# Side-chain swaps in a minibinder against a DUF7673 family protein

A phenylalanine stands at the centre of this largely helical site on a DUF7673 family protein from Pseudomonadaceae. Aliphatic side chains surround it, with a glutamate at one end of the patch and an arginine at the other.

Target sequence: MTNNLNGLPKSLVEMLIYREIRPFIVLAGERALNRLVHVAQQDFGQSRIVGRFLLGLYDGDSYAFDLTELRSLDLALFQDCMSVLSLDYQPEVEVHQRLEDGQKIWAQLVKRWAPVVTH

Starting minibinder, 73 residues: ESEMMKILQKIPAAYFAGFMVYSVQKLYKKGKITKEEYDEVINDYDNMSDDEIVEKYMGSEILDKYVRLYEAL

Structure prediction before any mutation:
């Protein structure tokens, strides 16, 4: 391993560090994702916001998410959303593939939280 | 000071907490730490904020041990 990073561009150094910490980002994000799914499966006001956030990550074209809804979350839930966004930056797999029974979970989230299309 | 320790001192608390959990999962799987050591970190992660985890582990002998073992993998 080279010990001399002083001559390298800043952006390359940042990417090398990012690659080193990516596993920590993934672990933190996957645990946050599990907590958010649990909340989205409940039946209270923040469950709707979290559920719609998760739908947007799954299929943003079909399920546009209003970012200003994040303002209504408890701080811990907001921080979990940020961890999941960090996880989903250049992801190795899709968000629903990170969970056992993920396809079934997201099918239920669609049924529960997807906006109803009306005229 | 190790390269990992330098990184851990500069990253957000959430990723430091991620390191704590990620490292003990790998170390436990490889038989390098006890179940009690593993469980302590998992329980802390489930019950403490990221900032509280930094306060407990940053600068501790426990972190020094896990970083050393992790880098030897």
């Amino acid at each position: 391993m080279t010990n001399n990073l002083n001559g390298l561009p800043k952006s390359l150094v940042e990417m090398l560090i990012y690659r080193e910490i990516r596993p920590f980002i993934v672990l933190a994000g996957e645990r946050a994702l599990n907590r958010l799914v649990h909340v989205a499966q409940q039946d209270f006001g923040q469950s709707r916001i979290v559920g719609r956030f998760l739908l947007g990550l799954y299929d943003g074209d079909s399920y546009a998410f209003d970012l200003t809804e994040l303002r209504s979350l408890d701080l811990a839930l907001f921080q979990d959303c940020m961890s999941v966004l960090s996880l989903d930056y250049q992801p190795e797999v899709e968000v629903h593939q990170r969970l056992e029974d993920g396809q079934k979970i997201w099918a239920q989230l669609v049924k529960r939280w997807a906006p109803v299309v009306t005229h | 000071e190790s390269e990992m320790m330098k990184i851990l001192q500069k990253i957000p608390a959430a990723y430091f907490a991620g390191f704590m959990v990620y490292s003990v999962q790998k170390l436990y799987k490889k038989g390098k730490i006890t179940k009690e050591e593993y469980d302590e970190v998992i329980n802390d992660y489930d019950n403490m904020s990221d900032d509280e985890i930094v306060e407990k582990y940053m600068g501790s002998e426990i972190l020094d041990k896990y970083v050393r073992l992790y880098e030897a993998l």

All structures and binding outcomes here are computed predictions, with no measurements behind them.

In the starting design, binder helix 1 places M4 against target E20 and F24, and I7 against target E20, while the loop residue I11 meets target I21. From binder helix 2, Y15, F19, V21 and Y22 cover target I21, P23, F24, I25 and L27, and binder Y15 hydrogen-bonds to target S86. Y45 and D46 of binder helix 3 engage target R31. Each variant is compared with the parent sequence, meaning the best design at that point.

## 1. Q25W

As long as Q25W is included, the binder is predicted to fall far short of the parent sequence. Binder Q25, in helix 2, only grazes target L27, and with tryptophan the binder cannot be placed reliably. The rigid indole may be too bulky for this edge of the interface.

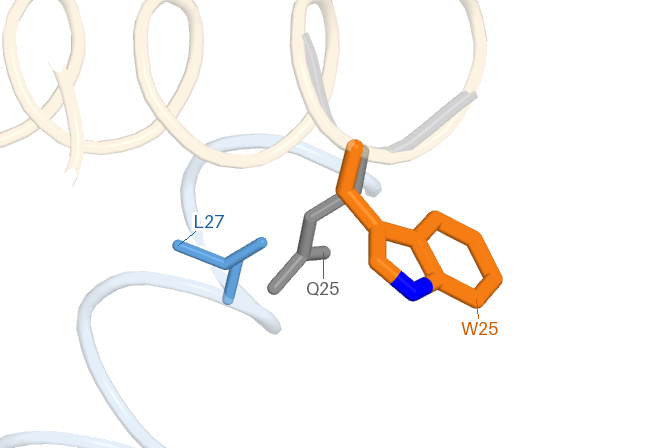
Q25W overlaid on the parent pose near target L27, with the old side chain gray, the new one orange and target residues blue. Only one of the repeated predictions is pictured each time, with dashes for its possible hydrogen bonds; the text counts only contacts that most of the models share.

## 2. I7N

The I7N swap is expected to leave this binder much less able to bind the target. Binder I7, in helix 1, rests against target E20, whereas the asparagine variant has no dependable binding mode. A polar amide probably substitutes poorly for isoleucine's hydrocarbon surface.

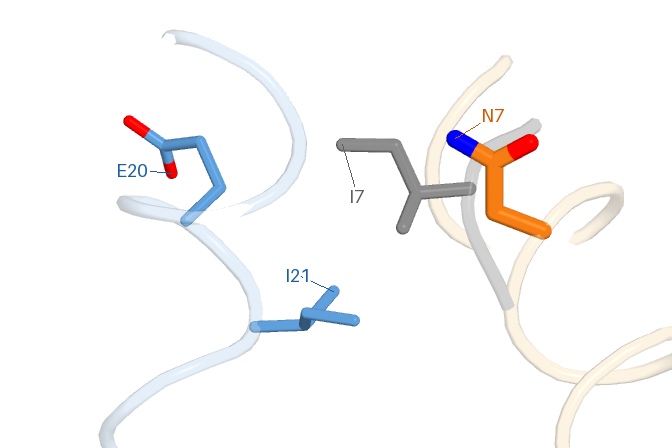
I7N beside target E20 and I21.

## 3. Q25R

Variant Q25R is modelled as an improved binder and becomes the parent sequence. Arginine, like glutamine, only brushes target L27, so its own contacts do not explain the gain. Elsewhere, binder D50 gains a salt bridge to target R31 and binder Y15 reaches target A28. Binder I7 loses its packing with target E20, as do binder I11 and Y15 with target I21, suggesting a shift toward the arginine end of the site.

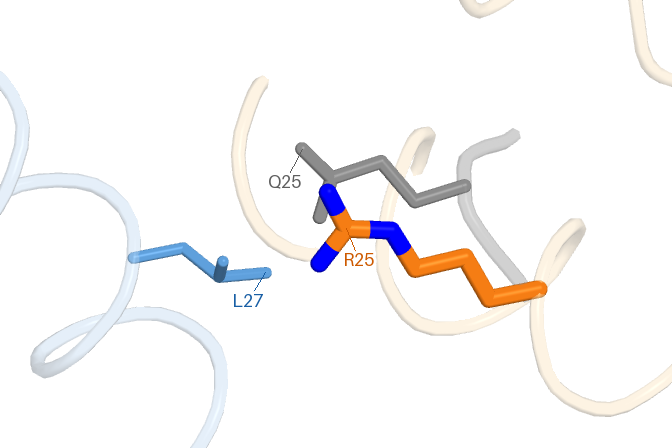
Q25R beside target L27.

## 4. M4F/Y15L

The M4F/Y15L variant shows sharply reduced predicted binding. In the parent sequence, binder M4 lies against target E20 and F24, while binder Y15 contacts target I25 and A28 and hydrogen-bonds to target S86. No reliable complex emerges once the flexible methionine becomes a ring and the tyrosine an aliphatic chain. Either swap, or both, could be responsible.

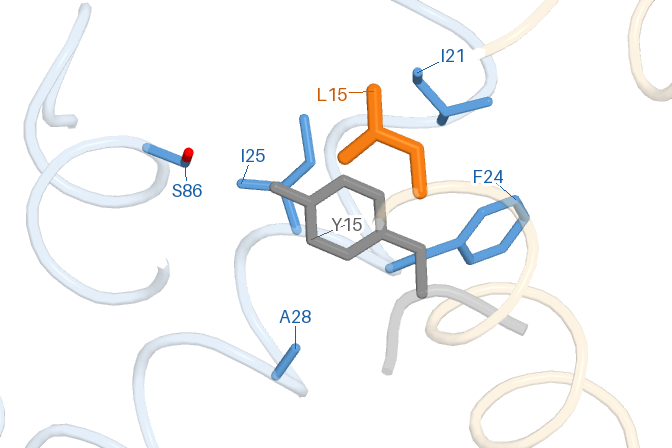
Y15L among target I21, F24, I25, A28 and S86.

## 5. Y45D

After Y45D, the computed affinity for the target is much lower. Binder Y45, in helix 3, lies against target R31. Aspartate keeps that contact and adds a salt bridge, while binder Y15 loses target A28. The charge pair apparently cannot replace a broad ring lying along the arginine.

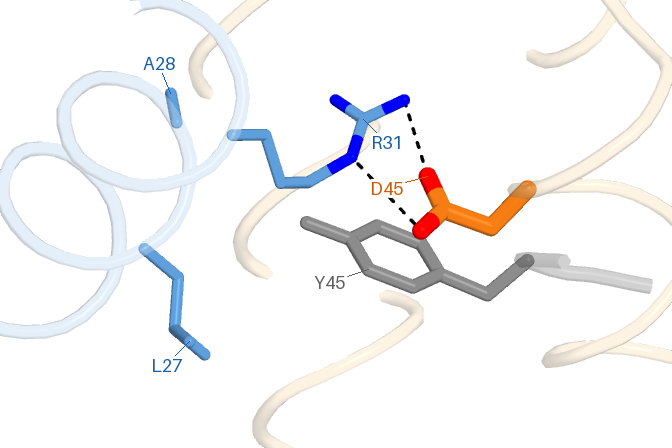
Y45D with target L27, A28 and R31.

## 6. Y70N

With Y70N included, the binder is expected to underperform the parent sequence by a wide margin. Binder Y70, in helix 5, has only glancing contact with target E20 and F24, yet the variant's placement becomes uncertain. Such light contacts do not account for the loss; the tyrosine may support the binder's own fold.

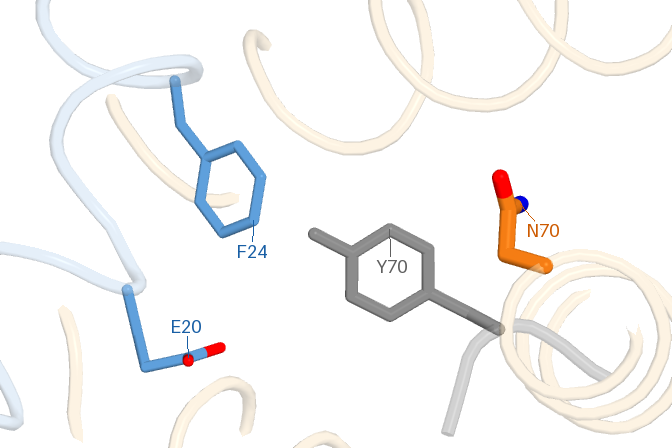
Y70N near target E20 and F24.

## 7. G18V

The G18V swap is predicted to leave the binder far less able to engage the target. Binder G18, in helix 2, skims target F24 and L27, and valine yields no convincing complex. Having no side chain, glycine probably lets the two helices approach closely.

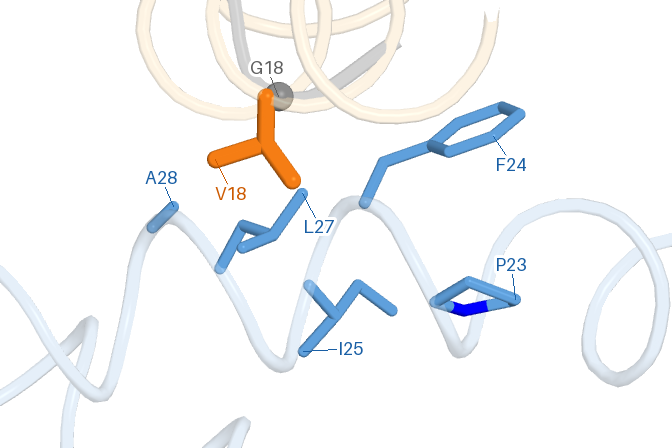
G18V overlaid on the parent pose, with target P23, F24, I25, L27 and A28.

## 8. G18W

Variant G18W is modelled as a severely compromised binder. Glycine's light contact with target F24 and L27 again gives way to an unresolved binding mode. Since valine and tryptophan both fare poorly beside a hydrophobic surface, lack of room is the likely cause.

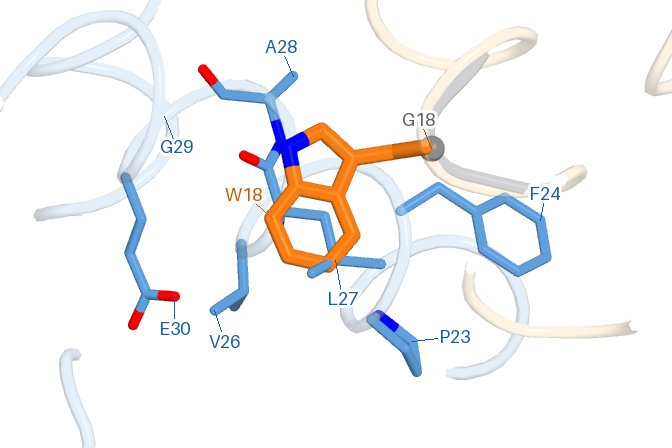
G18W overlaid on the parent pose, with target residues including P23, F24, L27 and A28.

## 9. V21F

The V21F variant shows greatly reduced computed binding. Valine and phenylalanine both meet target L27 from binder helix 2, so the contacts leave the drop unexplained. The larger ring may fit awkwardly where a compact side chain suffices.

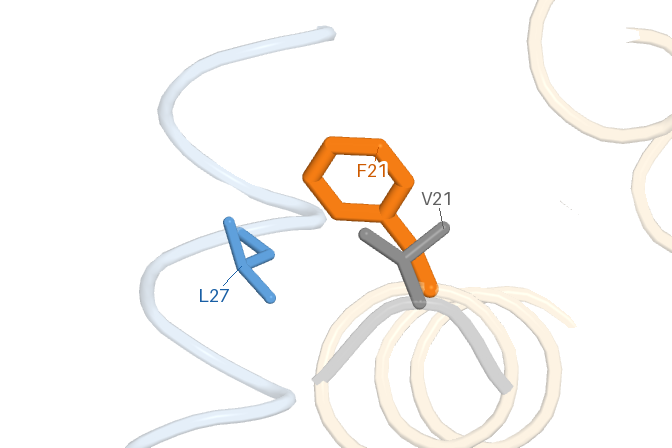
V21F beside target L27.

## 10. Y45R

After Y45R, the predicted affinity is far lower. The new arginine retains tyrosine's contact with target R31 and adds a backbone hydrogen bond to it. However, it puts positive charge beside positive charge. Since aspartate also fares poorly, loss of the aromatic ring is the simplest shared explanation.

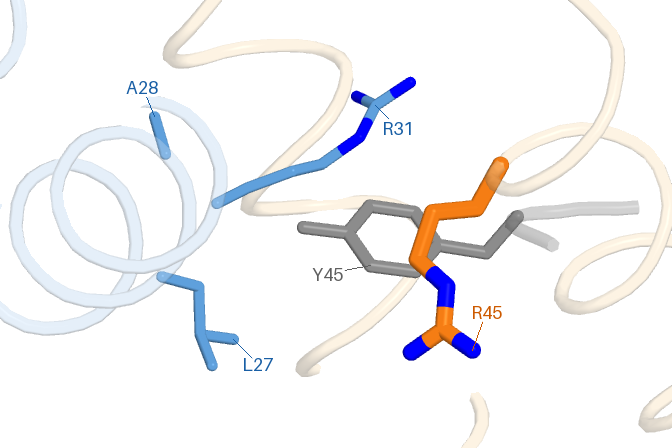
Y45R with target L27, A28 and R31.

## 11. P12E/Y70F

As long as it carries P12E/Y70F, the binder is expected to trail the parent sequence badly. Binder P12, in a loop, has no persistent target contact, and binder Y70 only grazes target E20 and F24. The variant cannot be positioned with confidence. Losing proline's rigidity or tyrosine's hydroxyl might unsettle the binder, but the effects cannot be separated.

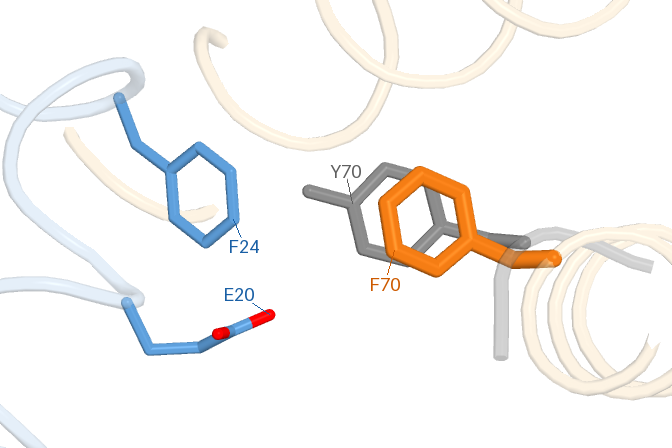
Y70F overlaid on the parent pose near target E20 and F24.

## 12. Y22A

The Y22A swap is predicted to leave this binder much less able to hold the target. Binder Y22, in helix 2, spans target P23, F24 and L27, and with alanine no well-defined complex remains. A methyl group presumably leaves too much of this hydrophobic patch uncovered.

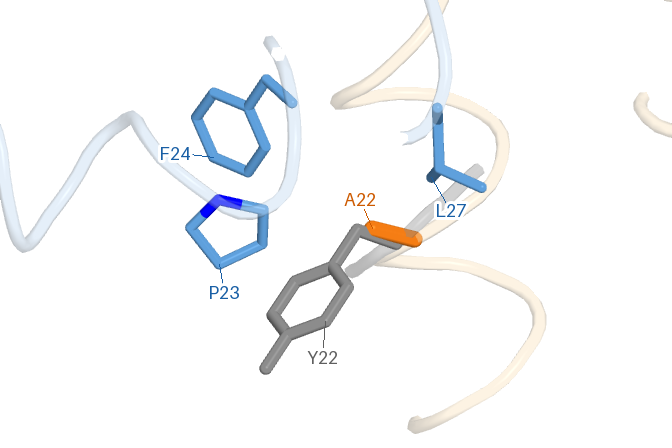
Y22A facing target P23, F24 and L27.

## 13. I7V

Variant I7V behaves as a weaker binder in the predictions. In the current parent sequence, binder I7 rests on target I17. Valine keeps that contact and also meets target M1, so lost contacts do not explain the decline. Together with I7N, this suggests that both size and hydrophobicity matter here.

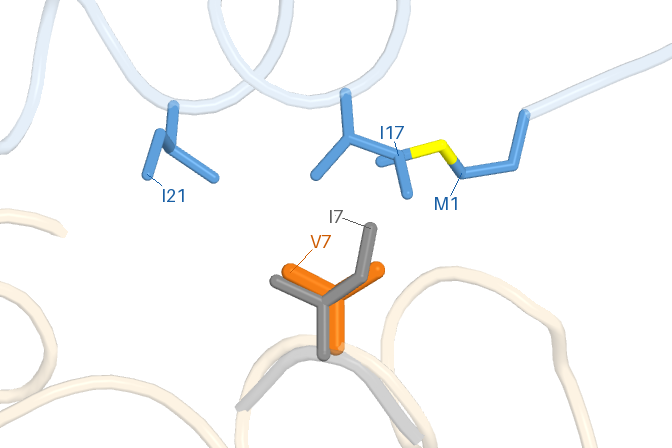
I7V with target M1, I17 and I21.

## 14. I11L/Y45W

The I11L/Y45W variant shows improved predicted binding, and both swaps enter the parent sequence. In the binder loop, I11 only brushes target I21 and F24, whereas leucine settles against target I21. Binder W45 keeps tyrosine's contact with target R31, adds a backbone hydrogen bond to it and extends to target L27. Both swaps plausibly improve hydrophobic coverage, and neither can be credited alone.

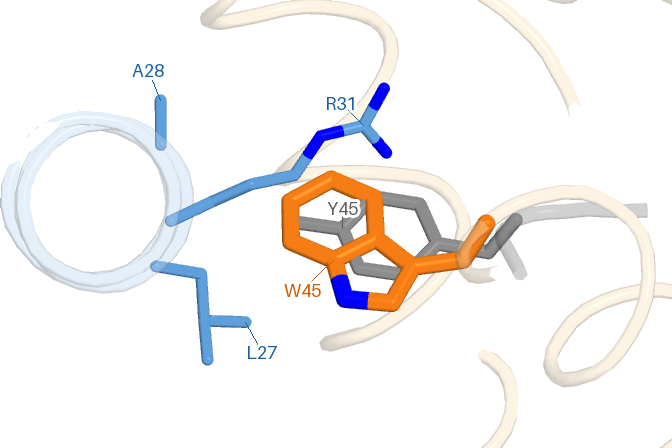
Y45W with target L27, A28 and R31.

## 15. Y15K

After Y15K, the expected affinity is much lower. Binder Y15, in helix 2, contacts target I25 and A28 and hydrogen-bonds to target S86, while the lysine variant finds no reliable placement. Partly burying a charge against these nonpolar residues is probably costly.

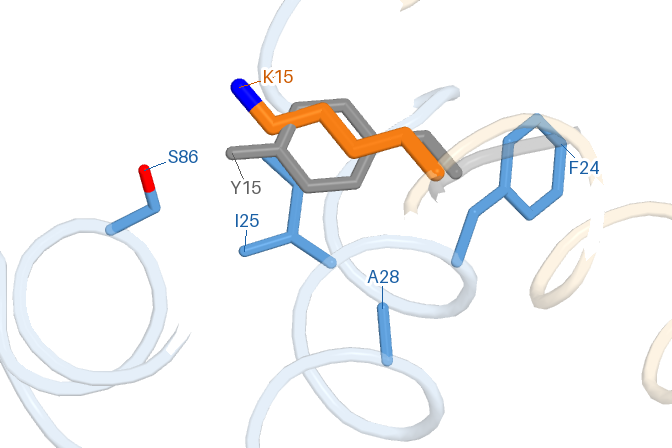
Y15K among target F24, I25, A28 and S86.

## 16. R25L/S49Y

With R25L/S49Y included, the binder is predicted to bind far less well than the parent sequence. Binder R25 lightly touches target L27, as the binder loop residue S49 does target R31. Neither replacement holds a lasting target contact, so the added hydrophobic surface seems to go unused. The share of each swap in the loss is unknown.

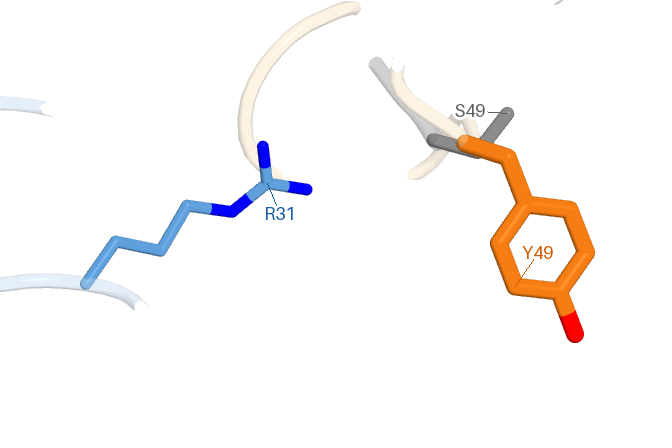
S49Y near target R31.

## 17. L11T/R25L

The L11T/R25L pair is expected to leave the binder far less able to bind. The smaller, more polar threonine gives up binder L11's contact with target I21, while binder L25 grazes target L27 much as arginine does. Lost packing is a plausible cause, but R25L appears in the previous variant too and may contribute.

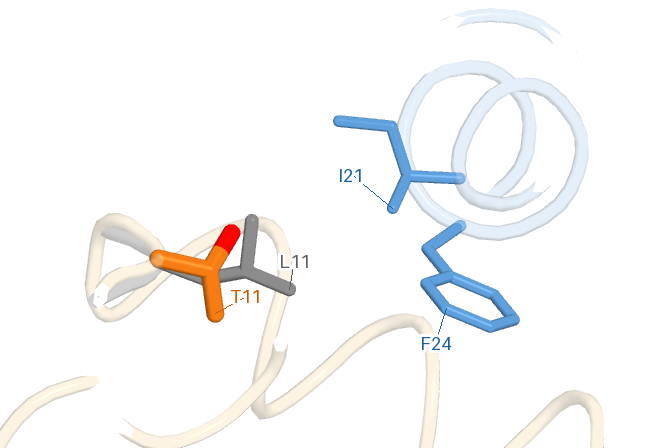
L11T near target I21 and F24.

## 18. Y15Q

Variant Y15Q is modelled as an improved binder and is carried forward. Glutamine stays against target I25 but gives up tyrosine's contact with target A28 and its hydrogen bond to target S86. Elsewhere, binder D50 gains a salt bridge to target R35. The ring therefore appears dispensable, and a neutral amide may fit where lysine's charge does not.

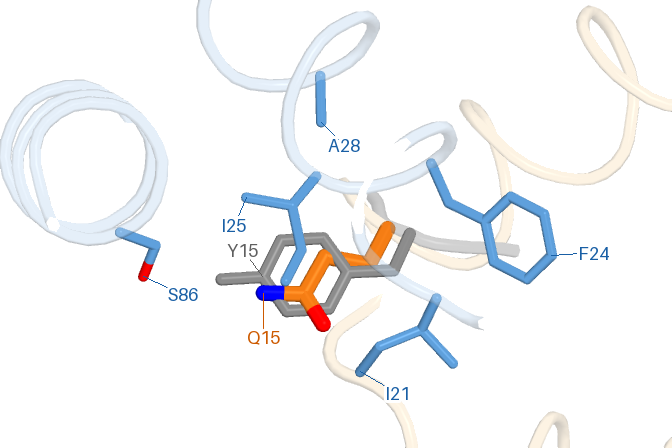
Y15Q among target I21, F24, I25, A28 and S86.

## The resulting design and the target's preferences

The best design in the series carries I11L/Y15Q/Q25R/Y45W. It is predicted to bind far better than the starting design, with a confidently modelled interface.

Final sequence: ESEMMKILQKLPAAQFAGFMVYSVRKLYKKGKITKEEYDEVINDWDNMSDDEIVEKYMGSEILDKYVRLYEAL

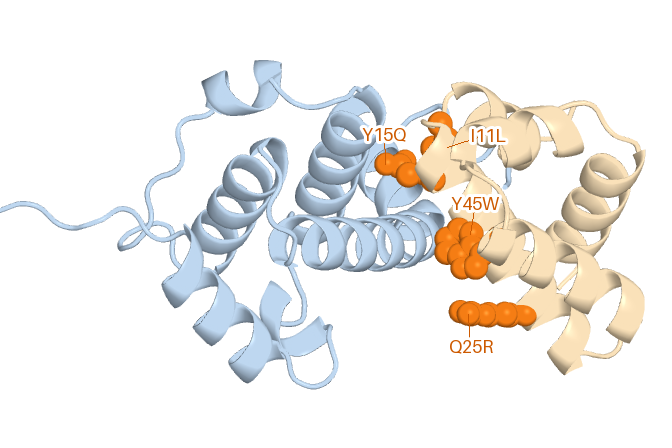
The whole final complex, with the target pale blue, the binder pale orange and side chains that differ from the start as orange spheres.

The predictions favor a close hydrophobic fit around target F24 and L27. Binder F19 and Y22 supply aromatic surface there, V21 a compact side chain and G18, apparently, room for close approach. Toward target I17, E20 and I21, the favored design uses the nonpolar binder residues M4, I7 and L11. Against target I25, neutral glutamine is preferred at binder position 15.

At the charged end, the predictions favor an aromatic ring at binder position 45 against target R31, with binder D50 pairing with target R31 and R35 despite the nearby like charge of target D80. Arginine is favored at binder position 25, and tyrosine is best retained at 70, although neither makes much direct contact.

In the binder, the predictions argue against added bulk at 18 and 21, tryptophan at 25, truncation at 22, a smaller or polar residue at 7, lysine at 15 and either charge at 45.